# Interface mutations in an antibody Fv designed against ferredoxin

The starting design is an antibody Fv modelled against ferredoxin, which it meets mainly through its heavy-chain loops and CDR-L3.

Target: MATYKIIYDREACIGAGVCAAVADKVWVMNDDGKADLVGGKEENGKWVREIDESELEANKQAAEGCPAVVIEIVNKDTDEKVFPK

Starting design: VH: QVQLVQSGAEVKKPGSSVKVSCKASGGSSDDLFIGWVRQAPGQGLEWVGSVYFRTEKGNYARKFQGRVTITADKSSNIAYMELTSLRFEDTAVYYCARVEFIQPDPPFPLASFFFDVWGQGTTVTVSS VL: QSALTQPPSASGSPGQSVTISCTGTYNKFNTVWYVSWYQQHAGKVPKLMIFEDSKRPSGVPDRFSGSKSGNTASLTVSGLQAEDEADYYCSSTTVLRFSFVFGGGTKLTVL

Folding the sequences together gives this model.
Amino acid sequence: MATYKIIYDREACIGAGVCAAVADKVWVMNDDGKADLVGGKEENGKWVREIDESELEANKQAAEGCPAVVIEIVNKDTDEKVFPK
Amino acid sequence: QVQLVQSGAEVKKPGSSVKVSCKASGGSSDDLFIGWVRQAPGQGLEWVGSVYFRTEKGNYARKFQGRVTITADKSSNIAYMELTSLRFEDTAVYYCARVEFIQPDPPFPLASFFFDVWGQGTTVTVSS
Amino acid sequence: QSALTQPPSASGSPGQSVTISCTGTYNKFNTVWYVSWYQQHAGKVPKLMIFEDSKRPSGVPDRFSGSKSGNTASLTVSGLQAEDEADYYCSSTTVLRFSFVFGGGTKLTVL
């Protein structure tokens, strides 16, 4: 049961590799040097995927480790931004 | 070739704020990545934070979290660093520098980051 | 913040080689990955000397070399010259909560 939404700006990704290193169930590195959000859908120029609470901590670490700050996490039920704050 | 030109020296009182600018010229990309590094008199280099122009977001050293705001204006290619609640120990030369990076090279899964172009520095003196 | 440890000073005579170390803490998510090195003459801005552990930017003499083994990076200056007298800083990044880290600096004296 999904409770959180990842919003990913793939176009701005610089390919640092942190997300795939810390949250490999949700992130993989593509051959073009950018990360792919596994199971994500493209919406309005960004990639969106739902995750449940079991994946939350790993994806917060992925977001916090991103030098370009291309990952946002929102509580789907409350619309509260989990990251960035 | 990119050049970074910083705003001039500042003398400030404790408790006030300072805003230093860093204009990038000679390049034309919204992929500009600017870091801020300071050096107190007789001391080493200390990272303050950074901003990636494309996202206009970045990261801050934990020590400065809550006191520093680093911003970027993509239209002018200017980065700003504002430091508030100034203390005597904030007296330093504040450098901006371009962050360059190299994509991950297996077997290492992470990129390499470094400062390849440096601004001339801005001296901030906190004095009563 | 995670520390990069450098000796505070190093010295050598002209023509000799000097090696400056930079040691960090290693673990899966607090690894000191790629290291860069900066030279700073008194009163001047820092200059990039080495990136990605061992690569030289254009214009940096090949008597400056870098290496890394485990959690220790090294900058070696061979054929030491008077103008090599400067402060030298190593730097790296952290993985969990992205940040840059600098070593404390090494003052290199040419005797």

All structures and binding outcomes here are computed, not measured. Numbering is sequential along each chain; H: and L: mark heavy- and light-chain residues, and target residues have no prefix.

H:Y52, H:F101 and H:F113 surround I14, while H:F33, H:F113 and L:F98 cover P67. Hydrogen bonds reach the target backbone from H:T55 (to A68), H:Q103 (I14), H:A111 (A16) and L:F98 (E64). H:L110 and L:V95 rest against V18, and L:F29 against V22.

## Variant 1

For H:Y52R, H:G58F and H:P104L, the predicted verdict is a greatly impaired binder. No reliable complex emerges. The tyrosine lay against I14 and A68, a nonpolar surface that probably suits arginine poorly, and phenylalanine may crowd the spot where H:G58 grazed P67 and V69.

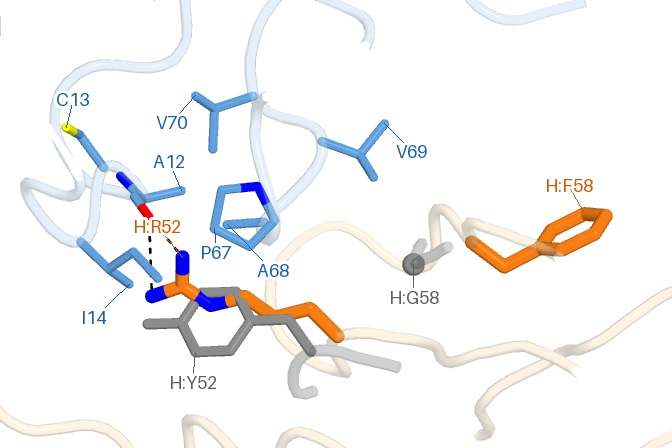
H:Y52R and H:G58F near I14, P67, A68 and V69, with old side chains gray, new ones orange and target residues blue. Only one of the repeated predictions is pictured each time, with dashes for its possible hydrogen bonds; the text goes by what most predictions agree on, which may be fewer bonds.

## Variant 2

With H:Q103K, H:A111E and H:F113N, predicted binding is sharply diminished. The binder cannot be placed with confidence. All three CDR-H3 positions engaged the target loop around I14 and A16, so adding charges there while removing an aromatic ring plausibly disrupts both hydrogen bonding and packing.

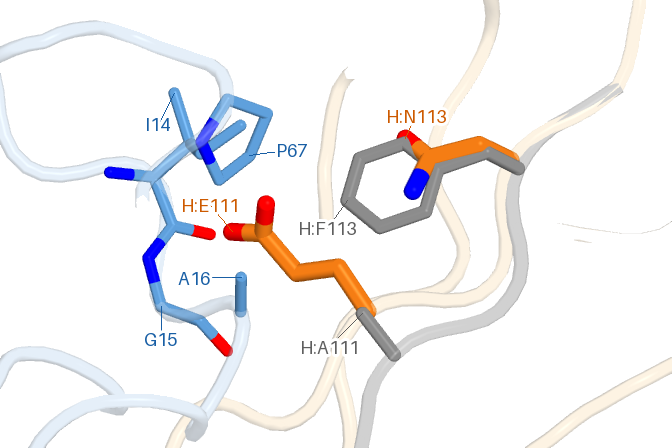
H:F113N and H:A111E near I14, G15, A16 and P67, with the variant laid onto the earlier pose.

## Variant 3

Binding after H:F113Y and L:R97H is predicted to be reduced. H:Y113 keeps P67 but loses I14 and A16, suggesting that the added hydroxyl fits this nonpolar site badly. L:H97, like the arginine before it, only brushes the target, though it may share responsibility.

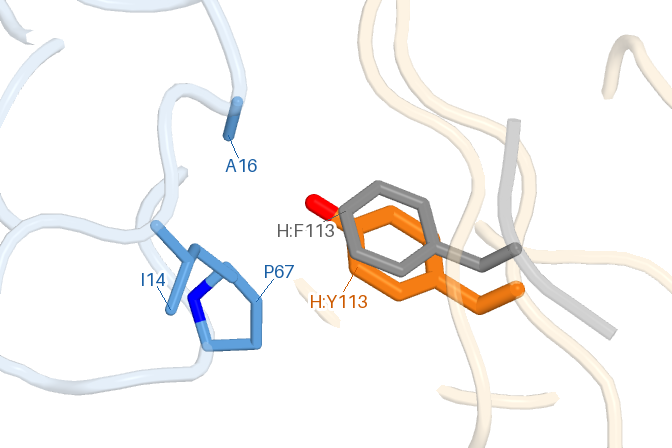
H:F113Y beside I14, A16 and P67.

## Variant 4

The H:S28T, H:F33L and L:V95F variant is expected to keep roughly the starting affinity. H:L33 only grazes P67, L:F95 maintains packing on V18, and H:T28 has no stable contact. Elsewhere, H:Y52 gains A12 and L:L96 loses Q61. These shifts may offset one another, and the mutations are not kept.

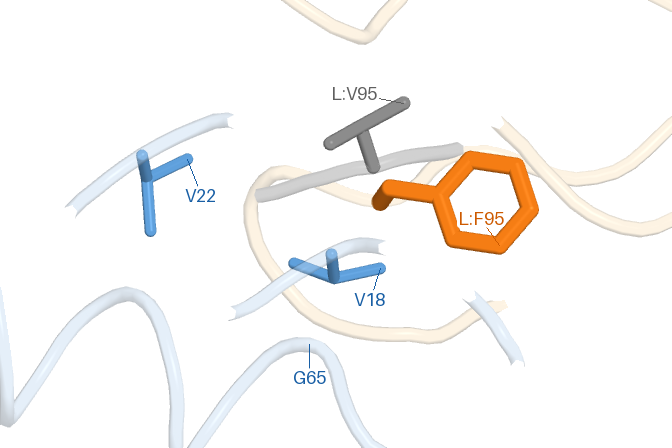
L:V95F near V18, V22 and G65.

## Variant 5

Were the binder to take on H:F33H, H:T55M and L:F29I, the predicted result would be a large loss of binding. Its placement becomes uncertain. Methionine lacks the hydroxyl with which threonine can bond to the A68 backbone, and the phenylalanines against P67 and V22 are both replaced. Any of these could contribute.

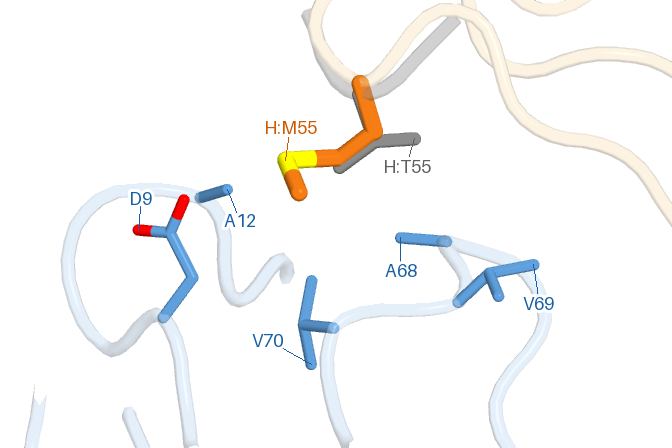
H:T55M near A12, A68 and V69.

## Variant 6

The computed verdict on H:Y52G, H:P104T and L:L96F is a severely impaired binder. There is no dependable pose to inspect. Glycine removes the ring that covered I14 and A68, probably leaving a gap, while L:F96 adds bulk where leucine met Q61.

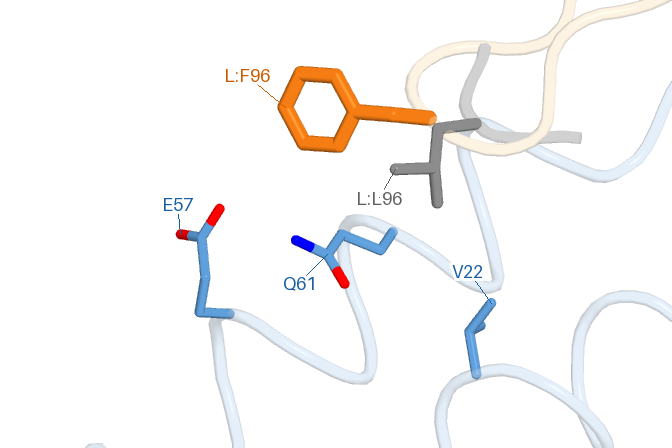
L:L96F near V22, E57 and Q61.

## Variant 7

With H:D30R and L:W33I, predicted binding is enhanced. Neither position steadily touches the target before or after, so contacts do not explain the gain. Replacing aspartate with arginine might suit this acidic target at long range, but the effect is not isolated. Both mutations are carried forward in the best design so far.

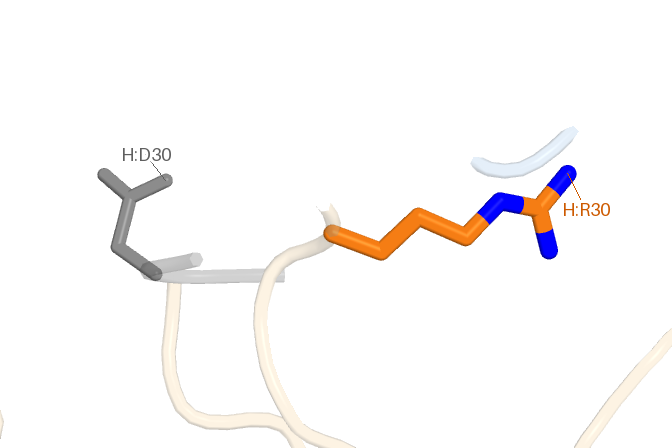
H:D30R, with the old binder laid onto the new pose and no target residue close enough to draw.

## Variant 8

Binding after H:N59G, H:F101I and L:R97T is predicted to fall far below that of the best design so far. No convincing complex forms. Isoleucine may cover I14 less well than phenylalanine did, and glycine could loosen CDR-H2 where H:N59 skimmed E64, C66, P67 and V69.

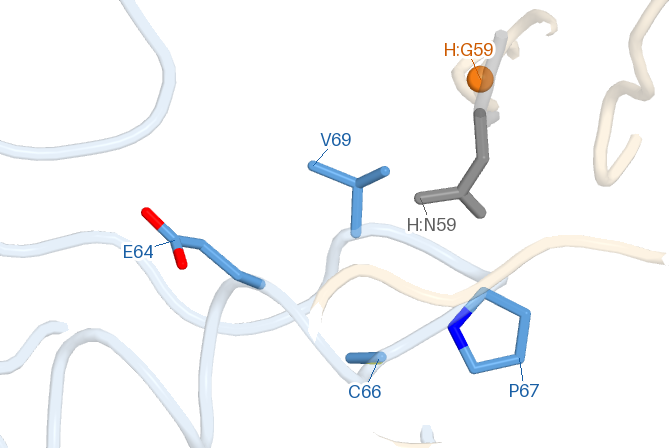
H:N59G near E64, C66, P67 and V69.

## Variant 9

The H:N59G and L:F98I variant is expected to lose much of its affinity. The pose is again unresolved. L:F98 lay over G65 and P67 with its backbone bonded to E64, an arrangement that branched isoleucine may not support. H:N59G, shared with variant 8, is also a possible cause.

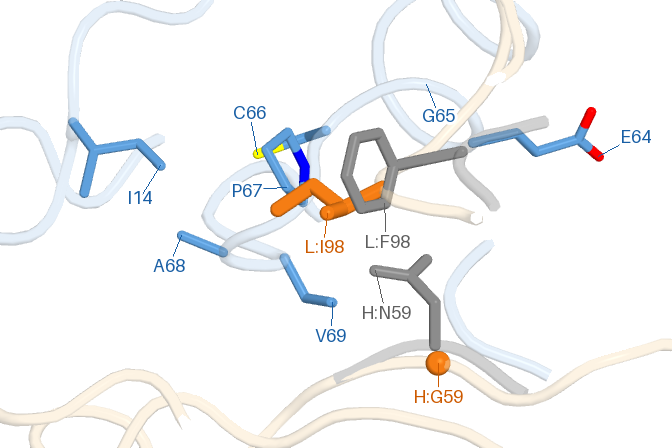
L:F98I and H:N59G near E64, G65, P67 and V69, with the variant laid onto the earlier pose.

## Variant 10

Were the binder to adopt H:R54Y, H:K57M, L:V95Y and L:L96P, predicted binding would improve. H:Y54 retains A12, and H:M57 retains V69 while reaching P84; uncharged side chains plausibly suit these nonpolar partners. L:Y95 stays on V18. L:P96 keeps Q61 and adds a backbone hydrogen bond with G65, perhaps because proline holds the loop in a suitable shape. H:P104 also settles against A16. All four mutations are carried forward, with their separate contributions unknown.

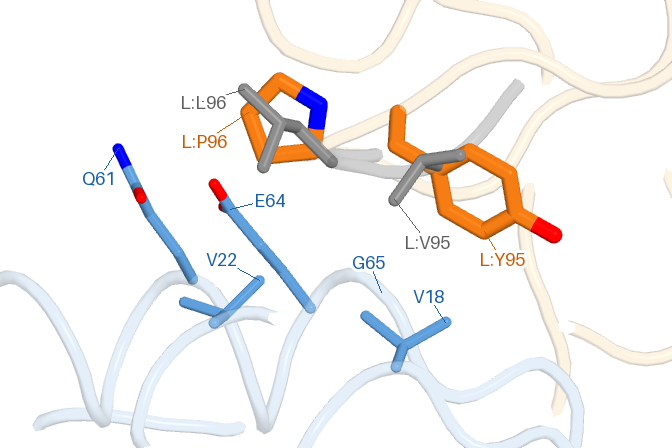
L:L96P and L:V95Y near V18, Q61 and G65.

## Variant 11

For H:Y54F, L:F29G and L:P96G, the modelled verdict is a much weaker binder. H:F54 keeps A12 and adds E11, and H:F33 gains I14. However, L:G29 loses V22, L:G96 loses Q61 and the G65 hydrogen bond, and L:Y95 leaves V18. The glycines are the likelier cause, since they remove packing surface and add flexibility.

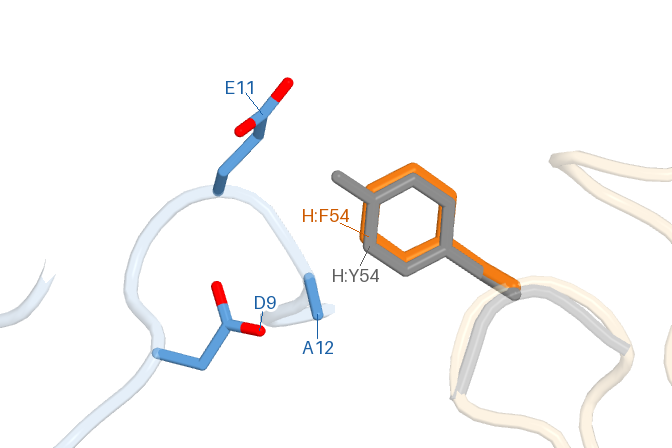
H:Y54F near D9, E11 and A12.

## Variant 12

With H:Y52K, H:Y54E, H:G58P and L:P96W, computed binding is greatly diminished. The binder finds no well-defined position. Charges replace the rings on I14, A68 and A12, and D9 and E11 may repel the glutamate. Adding a proline to CDR-H2 and removing one from CDR-L3 could also reshape both loops.

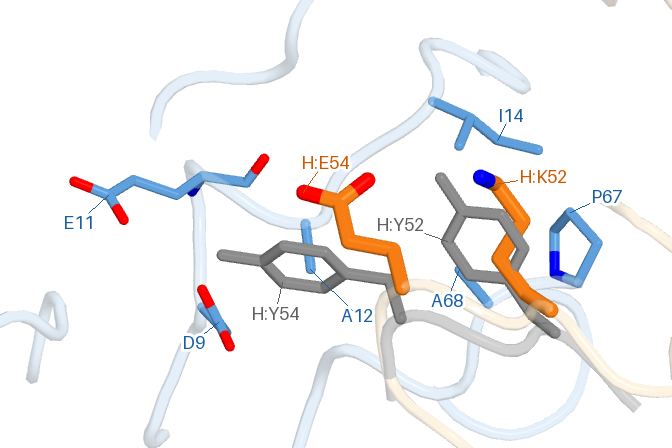
H:Y52K and H:Y54E near D9, E11, A12, I14 and A68.

## Variant 13

Binding after H:Y54K, L:Y95S and L:F98K is predicted to drop steeply. The modelled complex is unreliable. Aromatic cover is removed from A12, V18, G65 and P67 together. Because the starting design accommodates arginine at H:54 and valine at L:95, lysine at L:98 is a reasonable suspect.

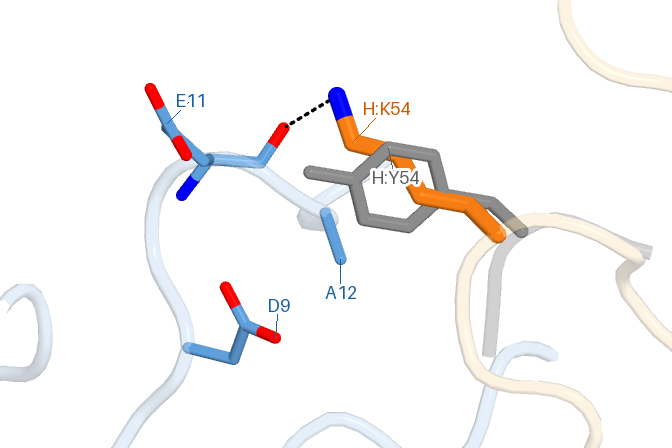
H:Y54K near D9, E11 and A12.

## Variant 14

The H:Y54F, H:P109I, H:A111T and L:F98L variant is expected to lose a great deal of affinity. No trustworthy pose results. H:A111 sat backbone to backbone with A16, where threonine may be too bulky, and leucine may not reproduce the flat contact of L:F98 over G65 and P67.

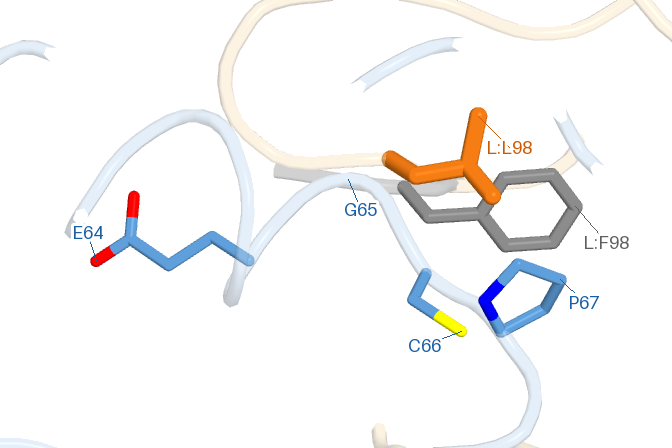
L:F98L beside E64, G65, C66 and P67.

## Variant 15

Were the binder to take on H:D105P, L:T93V and L:T94P, the result would be a predicted improvement in binding. None of these positions has a stable target contact in either design. H:Q103 nevertheless trades its hydrogen bond to I14 for bonds to the G15 and G33 backbones, while H:P104 leaves A16 and L:F29 leaves V22. The effect is probably indirect, perhaps through stiffer loops or the removal of a negative charge. All three mutations are carried forward.

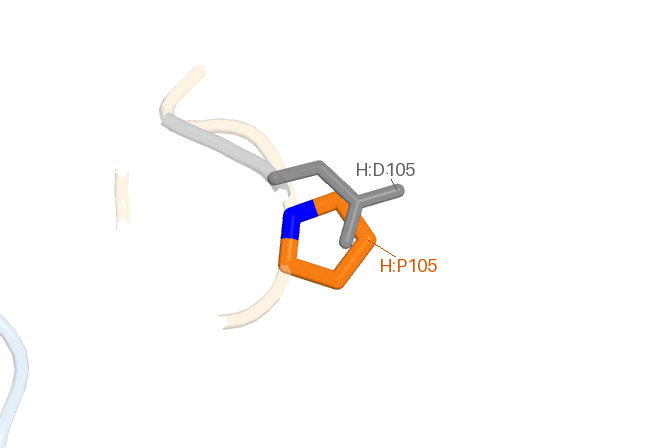
H:D105P, with no target residue close enough to draw.

## Variant 16

For H:F33Y, H:T55N, H:P107Y and L:Y95F, the predicted verdict is an impaired binder. Locally there are gains: H:Y33 adds I14 and a hydrogen bond to the P67 backbone, and H:N55 keeps the A68 bond while reaching A12. L:F95 meets V18, A21 and V22, where the tyrosine no longer had steady contact. However, H:F108 loses M29 and D31, and H:Q103 exchanges its G15 bond for one to I14. Replacing H:P107 may disturb CDR-H3 enough to outweigh the gains. The mutations are not kept.

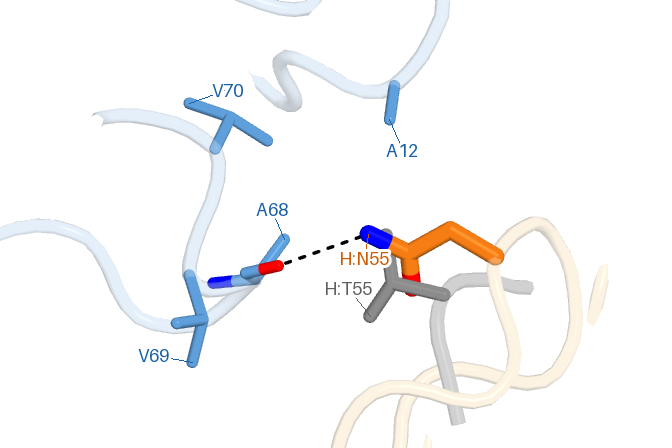
H:T55N near A12, A68, V69 and V70.

## Final design and target preferences

Variant 15 is the best design overall, with far better predicted binding than the start and a moderately confident interface. It carries H:D30R, H:R54Y, H:K57M, H:D105P, L:W33I, L:T93V, L:T94P, L:V95Y and L:L96P.

Final design: VH: QVQLVQSGAEVKKPGSSVKVSCKASGGSSRDLFIGWVRQAPGQGLEWVGSVYFYTEMGNYARKFQGRVTITADKSSNIAYMELTSLRFEDTAVYYCARVEFIQPPPPFPLASFFFDVWGQGTTVTVSS VL: QSALTQPPSASGSPGQSVTISCTGTYNKFNTVIYVSWYQQHAGKVPKLMIFEDSKRPSGVPDRFSGSKSGNTASLTVSGLQAEDEADYYCSSVPYPRFSFVFGGGTKLTVL

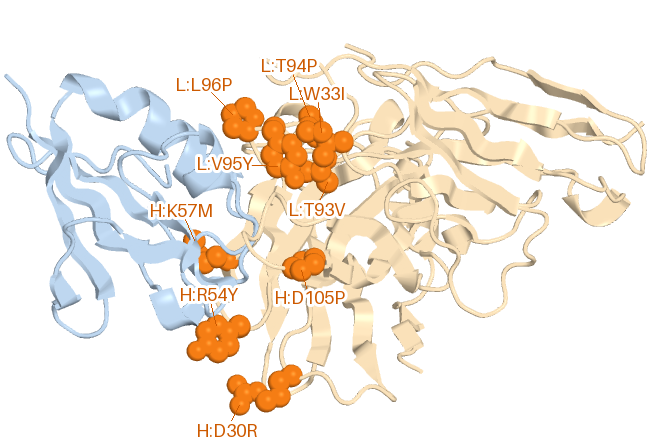
The final complex, with the target pale blue, the binder pale orange and side chains that differ from the start as orange spheres.

The predictions favor aromatic cover of the patch around I14 and P67, supplied by H:Y52, H:F101, H:F113 and L:F98, with H:F33 apparently more tolerant of change. Around it, the target backbone takes hydrogen bonds from polar H:T55 and H:Q103, and from the backbones of L:F98 and the small H:A111. Uncharged side chains extend the interface: H:Y54 on A12, H:M57 on V69, H:F108 on M29, D31 and G33, and H:L110 on G17 and V18. Prolines at H:105, L:94 and L:96 accompany predicted gains, suggesting that loop shape matters even away from direct contacts.

Because every variant combines mutations, preferences at single positions remain inferences. On that basis, the predictions disfavor charged or smaller replacements for the four core aromatics, a hydroxyl at H:113, glycine in place of packing side chains, and local gains made at the expense of CDR-H3 contacts.